Student: The target is a tetratricopeptide repeat protein from Cytophagaceae, with the sequence: MNRREIILSEIKENPQNPFNYYLLAVEERSSGSITSSIEILYELKLNFPDYHPTYYTLAELLYQSDRNTEATSVAEEGIIKAKDLQLLKVSRELEQLILLND

The starting nanobody is: QVQLVESVGGLVQPGDSLRLSCAASGPTFSLLSMAWFRQVPGKEREFVSHISSGGSTKYADSVEGRFTISRDSAKRTVYLQMNTLAPEDTAAYYCAARDYDGKFVRARVLYDSWGQGTLVTVSS

The predicted pose of the binder on its target:
């Protein structure tokens, strides 16, 4: 089984675990399926808003896709979430992402 | 894998209604969660609606309030009732299925069975 098939099997066995959907988005990105990766990450943000890894990856992909207003909005949501979770390094990384694409 | 066959679509006027059906072959219909996606030529296939094996539903924002998904276990069929159709609803509509439930329903990659698609045209 290839890596996508393994991840999809894990999703089927444990459909409530946000990590598996994040892995799927990363796999889609690495295989060149950028639109699919963004789609998965938006649903991950919708269904698991406290899963903080979503925000950086989604914002980065949106910047790379010339969807800058969306990207900044996602990154700003991620900054708020990271501060709520007391993850200062994550918050700073998101702030830097916004500045790099300003 | 399940075979899925959509009904014939149609050409309709703005404001009209149309019902699509998707018949699923095989004995596992009761285990399936199913979805409708649509595709405008030159664009990516996009989520329209989902129904779980137990009948719970979700909708894309653009169709919520206008479209209704339902299922009929006796006929092994899922329906999409499309009301108040507008030219923006013109697309090829695809039925999709998977054999598990979960709240993560919008990503195409999660579905392993797909129909051939059926064209719905809403005149402008």
């Amino acid at each position: 089984m290839n890596r996508r098939e393994i991840i999809l099997s894990e999703i089927k066995e444990n459909p409530q675990n946000p990590f598996n959907y994040y892995l799927l988005a990363v796999e889609e990105r690495s295989s060149g399926s950028i639109t699919s990766s963004i789609e998965i990450l938006y649903e991950l943000k919708l269904n698991f808003p406290d899963y903080h890894p979503t925000y950086y990856t989604l914002a980065e992909l949106l910047y790379q896709s010339d969807r800058n207003t969306e990207a900044t909005s996602v990154a700003e949501e991620g900054i708020i979430k990271a501060k709520d979770l007391q993850l200062l390094k994550v918050s700073r990384e998101l702030e830097q992402l916004i500045l790099l694409n300003d | 894998q399940v075979q899925l066959v959509e009904s014939v679509g149609g050409l309709v006027q703005p404001g009209d209604s149309l019902r699509l059906s998707c018949a699923a072959s095989g004995p596992t219909f009761s285990l399936l969660s199913m979805a409708w996606f649509r595709q405008v030529p030159g664009k990516e296939r996009e989520f329209v609606s989902h129904i779980s094996s137990g009948g719970s539903t979700k909708y894309a924002d653009s169709v919520e309030g206008r479209f209704t998904i339902s299922r009929d276990s006796a006929k092994r069929t899922v329906y999409l009732q499309m009301n108040t159709l507008a030219p923006e609803d013109t697309a090829a509509y695809y039925c999709a299925a998977r054999d598990y439930d979960g709240k993560f329903v919008r990503a195409r990659v999660l579905y392993d069975s797909w129909g051939q698609g059926t064209l719905v045209t809403v005149s402008s």

Tutor: All the structures and binding effects we discuss are computed predictions, not experimental measurements.

Student: Numbering each chain sequentially, what does Tyr100→Arg in the binder's CDR3 loop do?

Tutor: The modelled interaction gets much weaker. Tyr100 rests against the target's Ile11 and Lys12, whereas arginine only grazes Lys12. The binder also loses Asp99's salt bridge to that lysine, and hydrogen bonds to target Glu43 and Asn47. A positive charge beside Lys12 is probably a poor substitute for an aromatic ring. The starting design remains our reference.

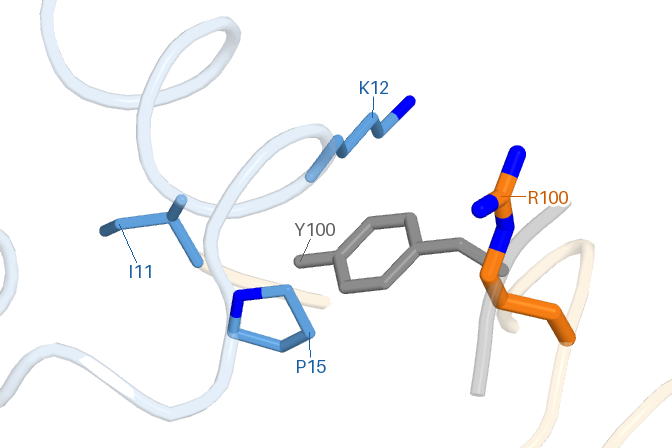
Tyr100→Arg near target Ile11, Lys12 and Pro15, with the old side chain gray, the new one orange and target residues blue. These views use one predicted model apiece and draw its polar contacts as dashes; only those that persist from model to model count as bonds in the text.

Student: What about Ala107→Leu, further along CDR3?

Tutor: This mutant is predicted to bind more weakly. Alanine touches target Glu39 and hydrogen-bonds to Glu43 through its backbone. Leucine spreads over Glu39, Ile40 and Glu43, but binder residues 105 to 107 lose their backbone hydrogen bonds to Glu43, although Arg106 gains a salt bridge there. The extra bulk may push the loop off the helix.

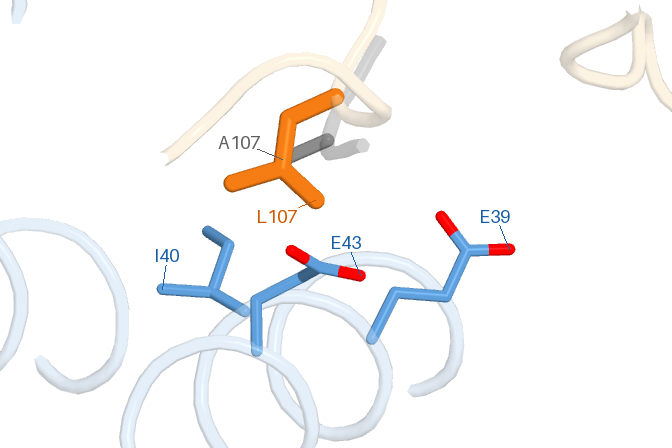
Ala107→Leu beside target Glu39, Ile40 and Glu43.

Student: And Gly102→Ser with Lys103→Pro, in the same loop?

Tutor: The modelled interaction gets stronger, and this mutant becomes the reference. Glycine only brushes target Pro15, while serine hydrogen-bonds to Tyr21. Proline gives up lysine's contact with target Phe48 and its hydrogen bond to the Asn47 backbone, but keeps its own backbone bonded to Asn47 and reaches Gln16. The hydroxyl and a stiffer loop could both help, though the pair doesn't separate them.

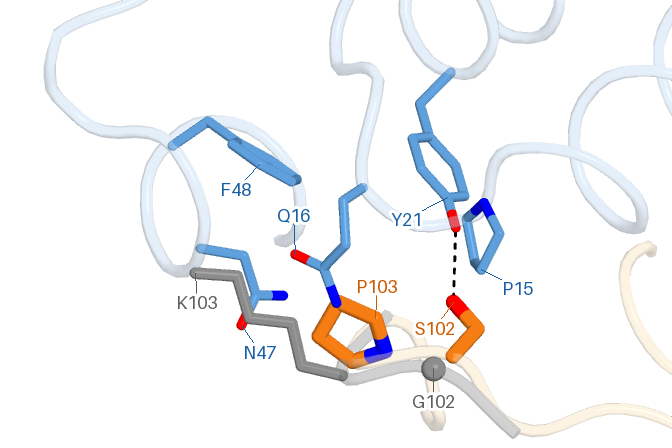
Gly102→Ser and Lys103→Pro among target Pro15, Gln16, Tyr21, Asn47 and Phe48.

Student: How do Phe104→Trp and Val109→Thr fare together in CDR3?

Tutor: Predicted binding is weaker. Phe104 sits among target Tyr21, Glu43, Leu44 and Phe48. Tryptophan also reaches Ile11, Pro15 and Asn47, and hydrogen-bonds to the Pro15 backbone. The more polar threonine trades valine's contacts with target Leu24 and Ile40 for Leu8. The binder shifts, and its Asp99 salt bridge and Ser102 hydrogen bond disappear, so the new contacts seem to come at the expense of the overall fit.

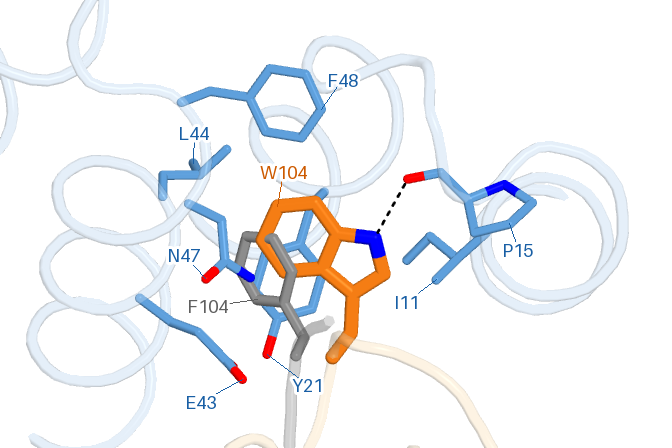
Phe104→Trp with target residues including Pro15, Tyr21, Leu44 and Phe48.

Student: What happens with Tyr100→Asp and Pro103→Asn?

Tutor: The modelled interaction weakens. Aspartate hardly reaches target Lys12, despite its opposite charge, and the ring's packing against Ile11 is gone. Asparagine keeps the backbone hydrogen bond to target Asn47 but lacks proline's packing there and at Gln16. Either loss could be responsible.

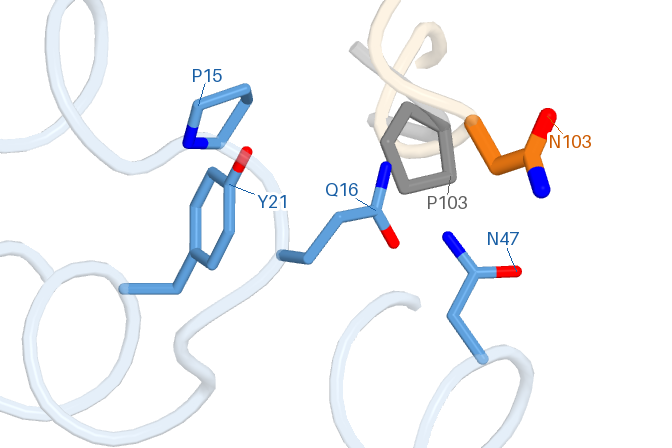
Pro103→Asn near target Pro15, Gln16, Tyr21 and Asn47.

Student: And Asp99→Thr with Leu110→Val, toward opposite ends of CDR3?

Tutor: That pair is predicted to bind more weakly. Threonine replaces the salt bridge to target Lys12 with a hydrogen bond. Valine, shorter than leucine, loses the hydrophobic contact with target Ile11 and only skims Leu24. This mutant alone can't tell us which matters more.

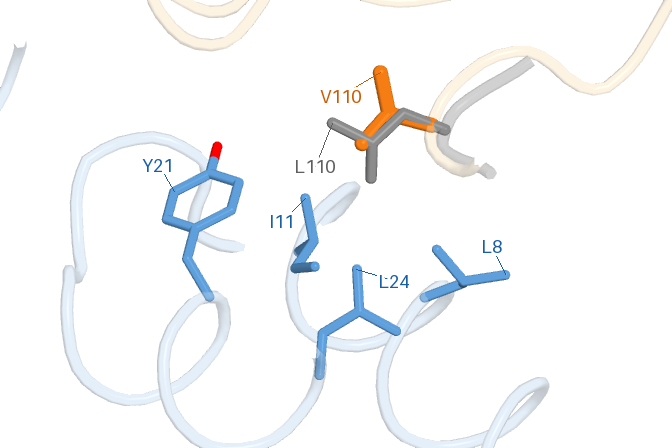
Leu110→Val with target Leu8, Ile11, Tyr21 and Leu24.

Student: What about the CDR3 pair Asp101→Ser and Arg108→Gly?

Tutor: Expected binding is far weaker, and the binder can't be placed reliably on the target. In the reference, Asp101 lightly touches target Pro15, and Arg108 forms a salt bridge with target Glu39. Glycine can't make that bridge and may loosen the loop, but the serine could matter too.

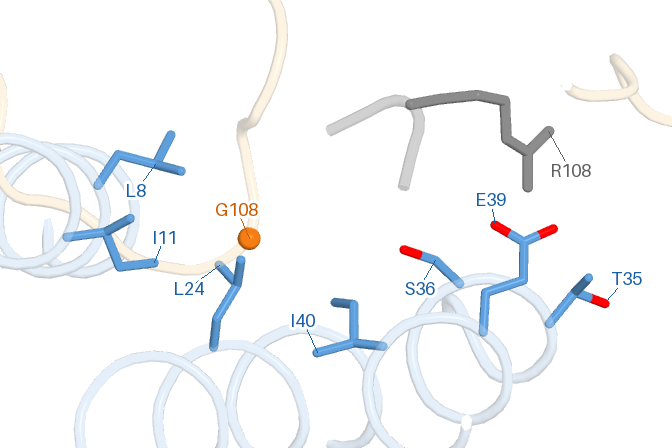
Arg108→Gly, laid onto the reference pose, near target Thr35, Ser36, Glu39 and Ile40.

Student: Suppose Ser56→Asn in CDR2 comes with Pro103→Lys.

Tutor: Predicted binding is about the same, so the reference stays. Neither residue at 56 makes lasting contact with the target. Lysine still lies against target Asn47, though the backbone hydrogen bond there and the Gln16 contact go, as does some packing by binder Val109 and Leu110. That lysine can return hints that Ser102 contributed to the earlier gain, but the mutation at 56 leaves this uncertain.

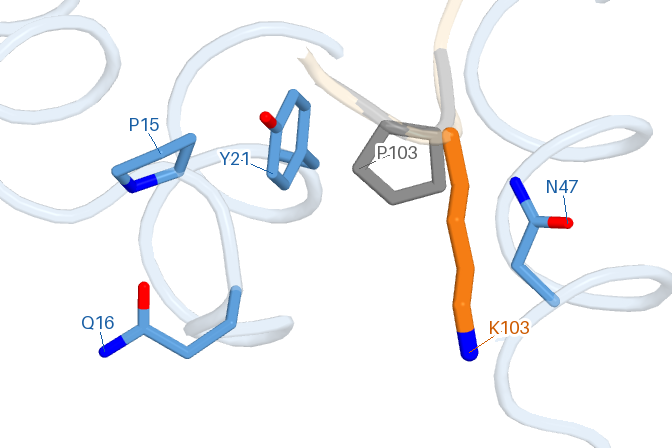
Pro103→Lys near target Pro15, Gln16, Tyr21 and Asn47.

Student: What does Phe104→Leu do alone?

Tutor: This mutant is predicted to bind more tightly and becomes the reference. Leucine keeps the contacts with target Tyr21, Glu43 and Phe48, and exchanges Leu44 for Asn47. Nearby, binder Pro103 reaches Phe48, Arg106 gains a salt bridge to Glu43, and the Arg108 backbone bonds to Glu39, although Ala107 loses its bond to Glu43. A smaller hydrophobic side chain may let the loop settle better along the helix.

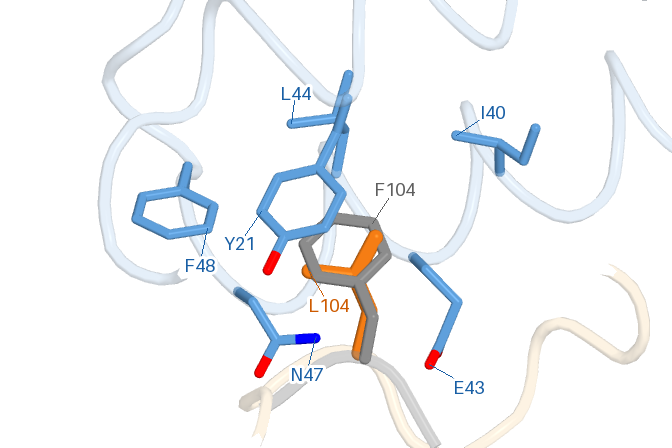
Phe104→Leu among target Tyr21, Glu43, Leu44, Asn47 and Phe48.

Student: And Asp99→Trp?

Tutor: The modelled interaction gets weaker. Aspartate pairs with target Lys12, whereas tryptophan finds no stable contact. Losing the lysine's polar partner is the likely cost.

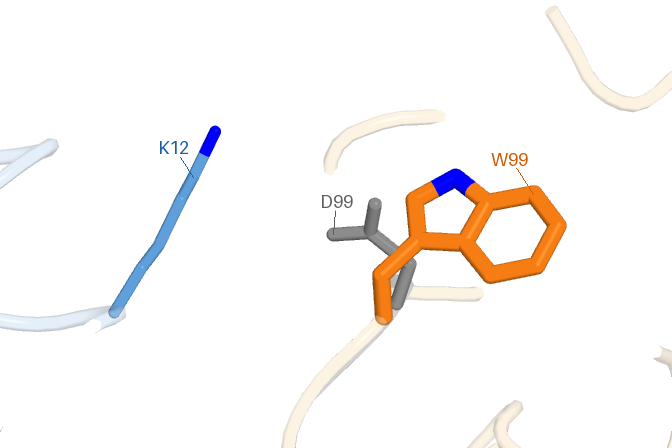
Asp99→Trp beside target Lys12.

Student: How about Pro103→Leu?

Tutor: It is predicted to bind much more weakly. Leucine still touches target Asn47 and Phe48, but loses Gln16 and the backbone hydrogen bond to Asn47. The binder's Arg106 salt bridge and Arg108 backbone bond go too. Since lysine seemed tolerated earlier, the trouble may be leucine's branched bulk as much as the loss of proline's rigidity.

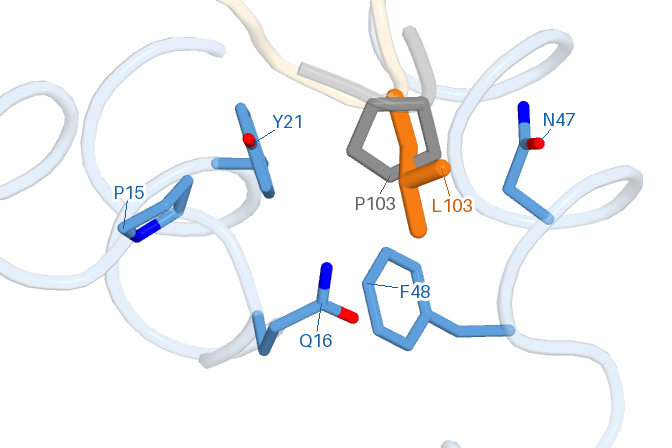
Pro103→Leu with target Gln16, Asn47 and Phe48.

Student: What comes of Asp101→Met?

Tutor: The computed interaction is far weaker, with no dependable binding pose. Aspartate only grazes target Pro15, so its contacts don't explain a loss this large.

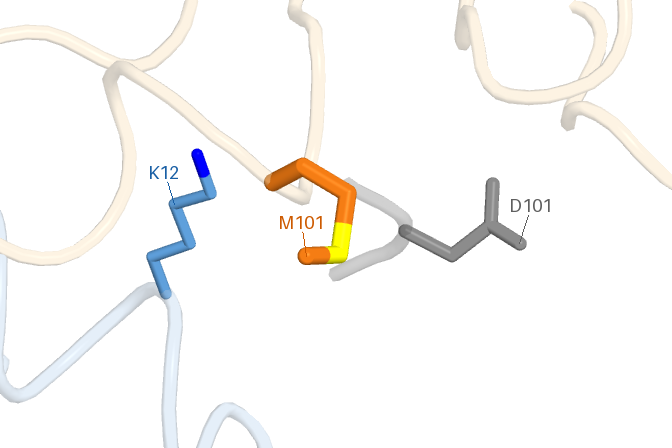
Asp101→Met, laid onto the reference pose, with target Lys12.

Student: And Asp99→Ser?

Tutor: Predicted binding is essentially unchanged, and the reference keeps aspartate. Serine hydrogen-bonds to target Lys12, which apparently serves about as well as the salt bridge. Threonine made such a bond too, so suspicion in that earlier pair leans toward Leu110→Val.

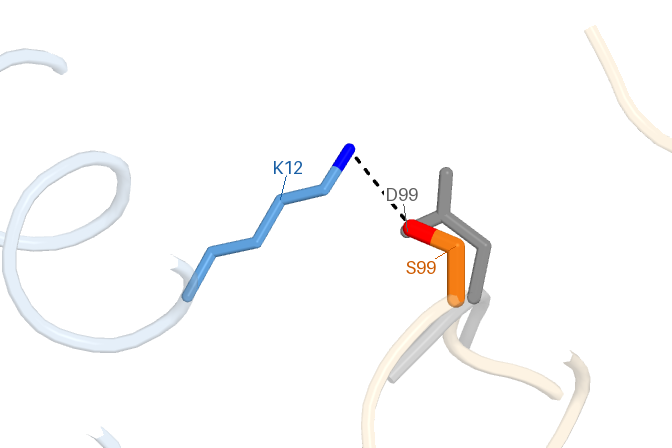
Asp99→Ser beside target Lys12.

Student: What about Asp101→Val?

Tutor: This mutant is expected to bind much more weakly, and its placement is again uncertain. Every replacement of Asp101 has gone this way, despite its marginal contact with target Pro15. The aspartate may support the shape of CDR3, though that is an inference.

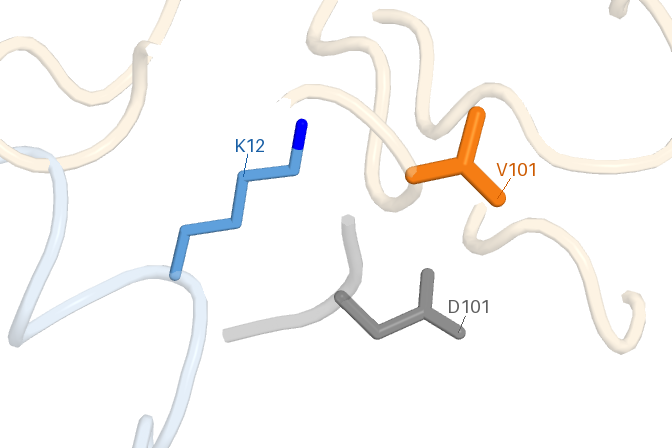
Asp101→Val, laid onto the reference pose, with target Lys12.

Student: How do Pro103→Ala and Leu104→Ile do together?

Tutor: The modelled interaction gets weaker. Alanine retains only the packing against target Asn47, losing Gln16, Phe48 and the backbone hydrogen bond. Isoleucine keeps leucine's partners and adds target Leu44, yet binder Arg108 loses its backbone bond to Glu39. The losses at 103 are a plausible cause, but isoleucine's different branching could contribute.

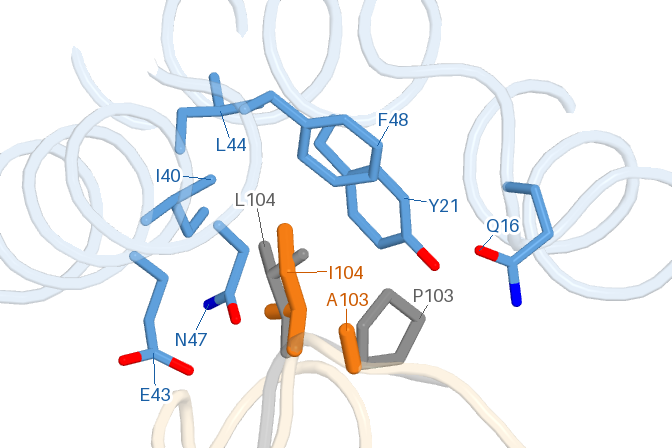
Pro103→Ala and Leu104→Ile among target Gln16, Tyr21, Leu44, Asn47 and Phe48.

Student: And Lys58→Ser in CDR2?

Tutor: Predicted binding holds about level, and the reference stays. Lysine only brushes target Asn47, and serine makes no persistent contact, so this position looks peripheral. Binder Arg106 loses its salt bridge to target Glu43 without evident cost.

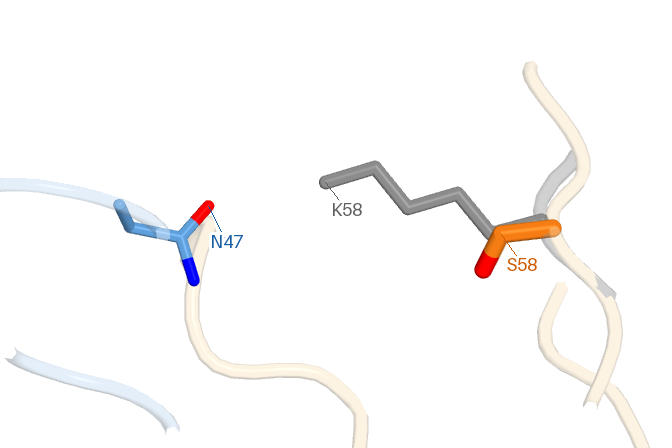
Lys58→Ser near target Asn47.

Student: What does Leu110→Pro do?

Tutor: The modelled interaction becomes much weaker. Leucine lies against target Ile11 and Tyr21, while proline scarcely reaches Leu8 and Leu24. The binder shifts, losing Val109's contact with target Ile40, the Arg106 salt bridge and the Arg108 backbone bond. Proline probably both removes a hydrophobic anchor and distorts the backbone.

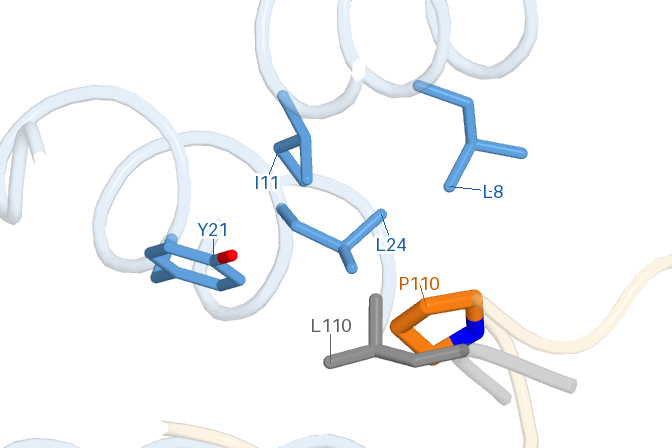
Leu110→Pro with target Leu8, Ile11, Tyr21 and Leu24.

Student: Which design comes out best overall?

Tutor: The one carrying Gly102→Ser, Lys103→Pro and Phe104→Leu. Its interface is modelled with confidence, and it is predicted to bind much more tightly than the start. Its sequence is: QVQLVESVGGLVQPGDSLRLSCAASGPTFSLLSMAWFRQVPGKEREFVSHISSGGSTKYADSVEGRFTISRDSAKRTVYLQMNTLAPEDTAAYYCAARDYDSPLVRARVLYDSWGQGTLVTVSS

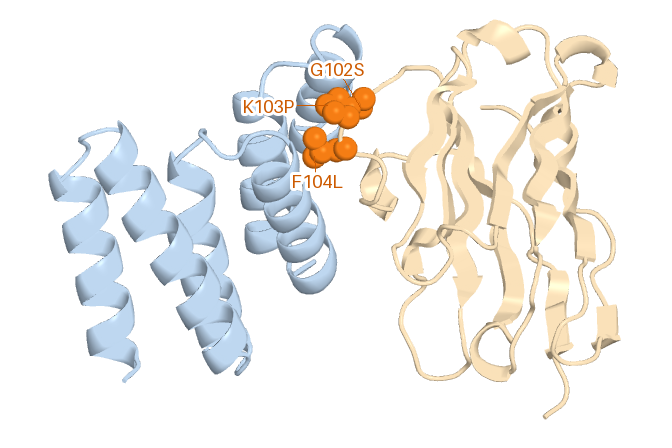
The whole final complex, with the target pale blue, the binder pale orange and the side chains that differ from the start as orange spheres.

Student: So what does this target want from a binder?

Tutor: The predictions favor an interface carried by CDR3. Tyr100 covers target Ile11 and Lys12, with a small polar partner for that lysine, aspartate or serine, at 99. Ser102 offers a hydroxyl to target Tyr21, Pro103 fits against Gln16, Asn47 and Phe48, and leucine suits 104 better than phenylalanine. Binder Val105, Arg106 and Arg108 meet target Glu43 and Glu39 with backbone hydrogen bonds, the arginines adding complementary charge. Hydrophobic Val109 and Leu110 cover target Ile40, Ile11 and Tyr21.

They also favor keeping Asp101, however little it touches, and avoiding tryptophan at 99, arginine at 100, leucine at 103 or 107, and proline at 110. Extra side-chain contact seems to be a poor trade when it disturbs the loop's hydrogen bonds to the target.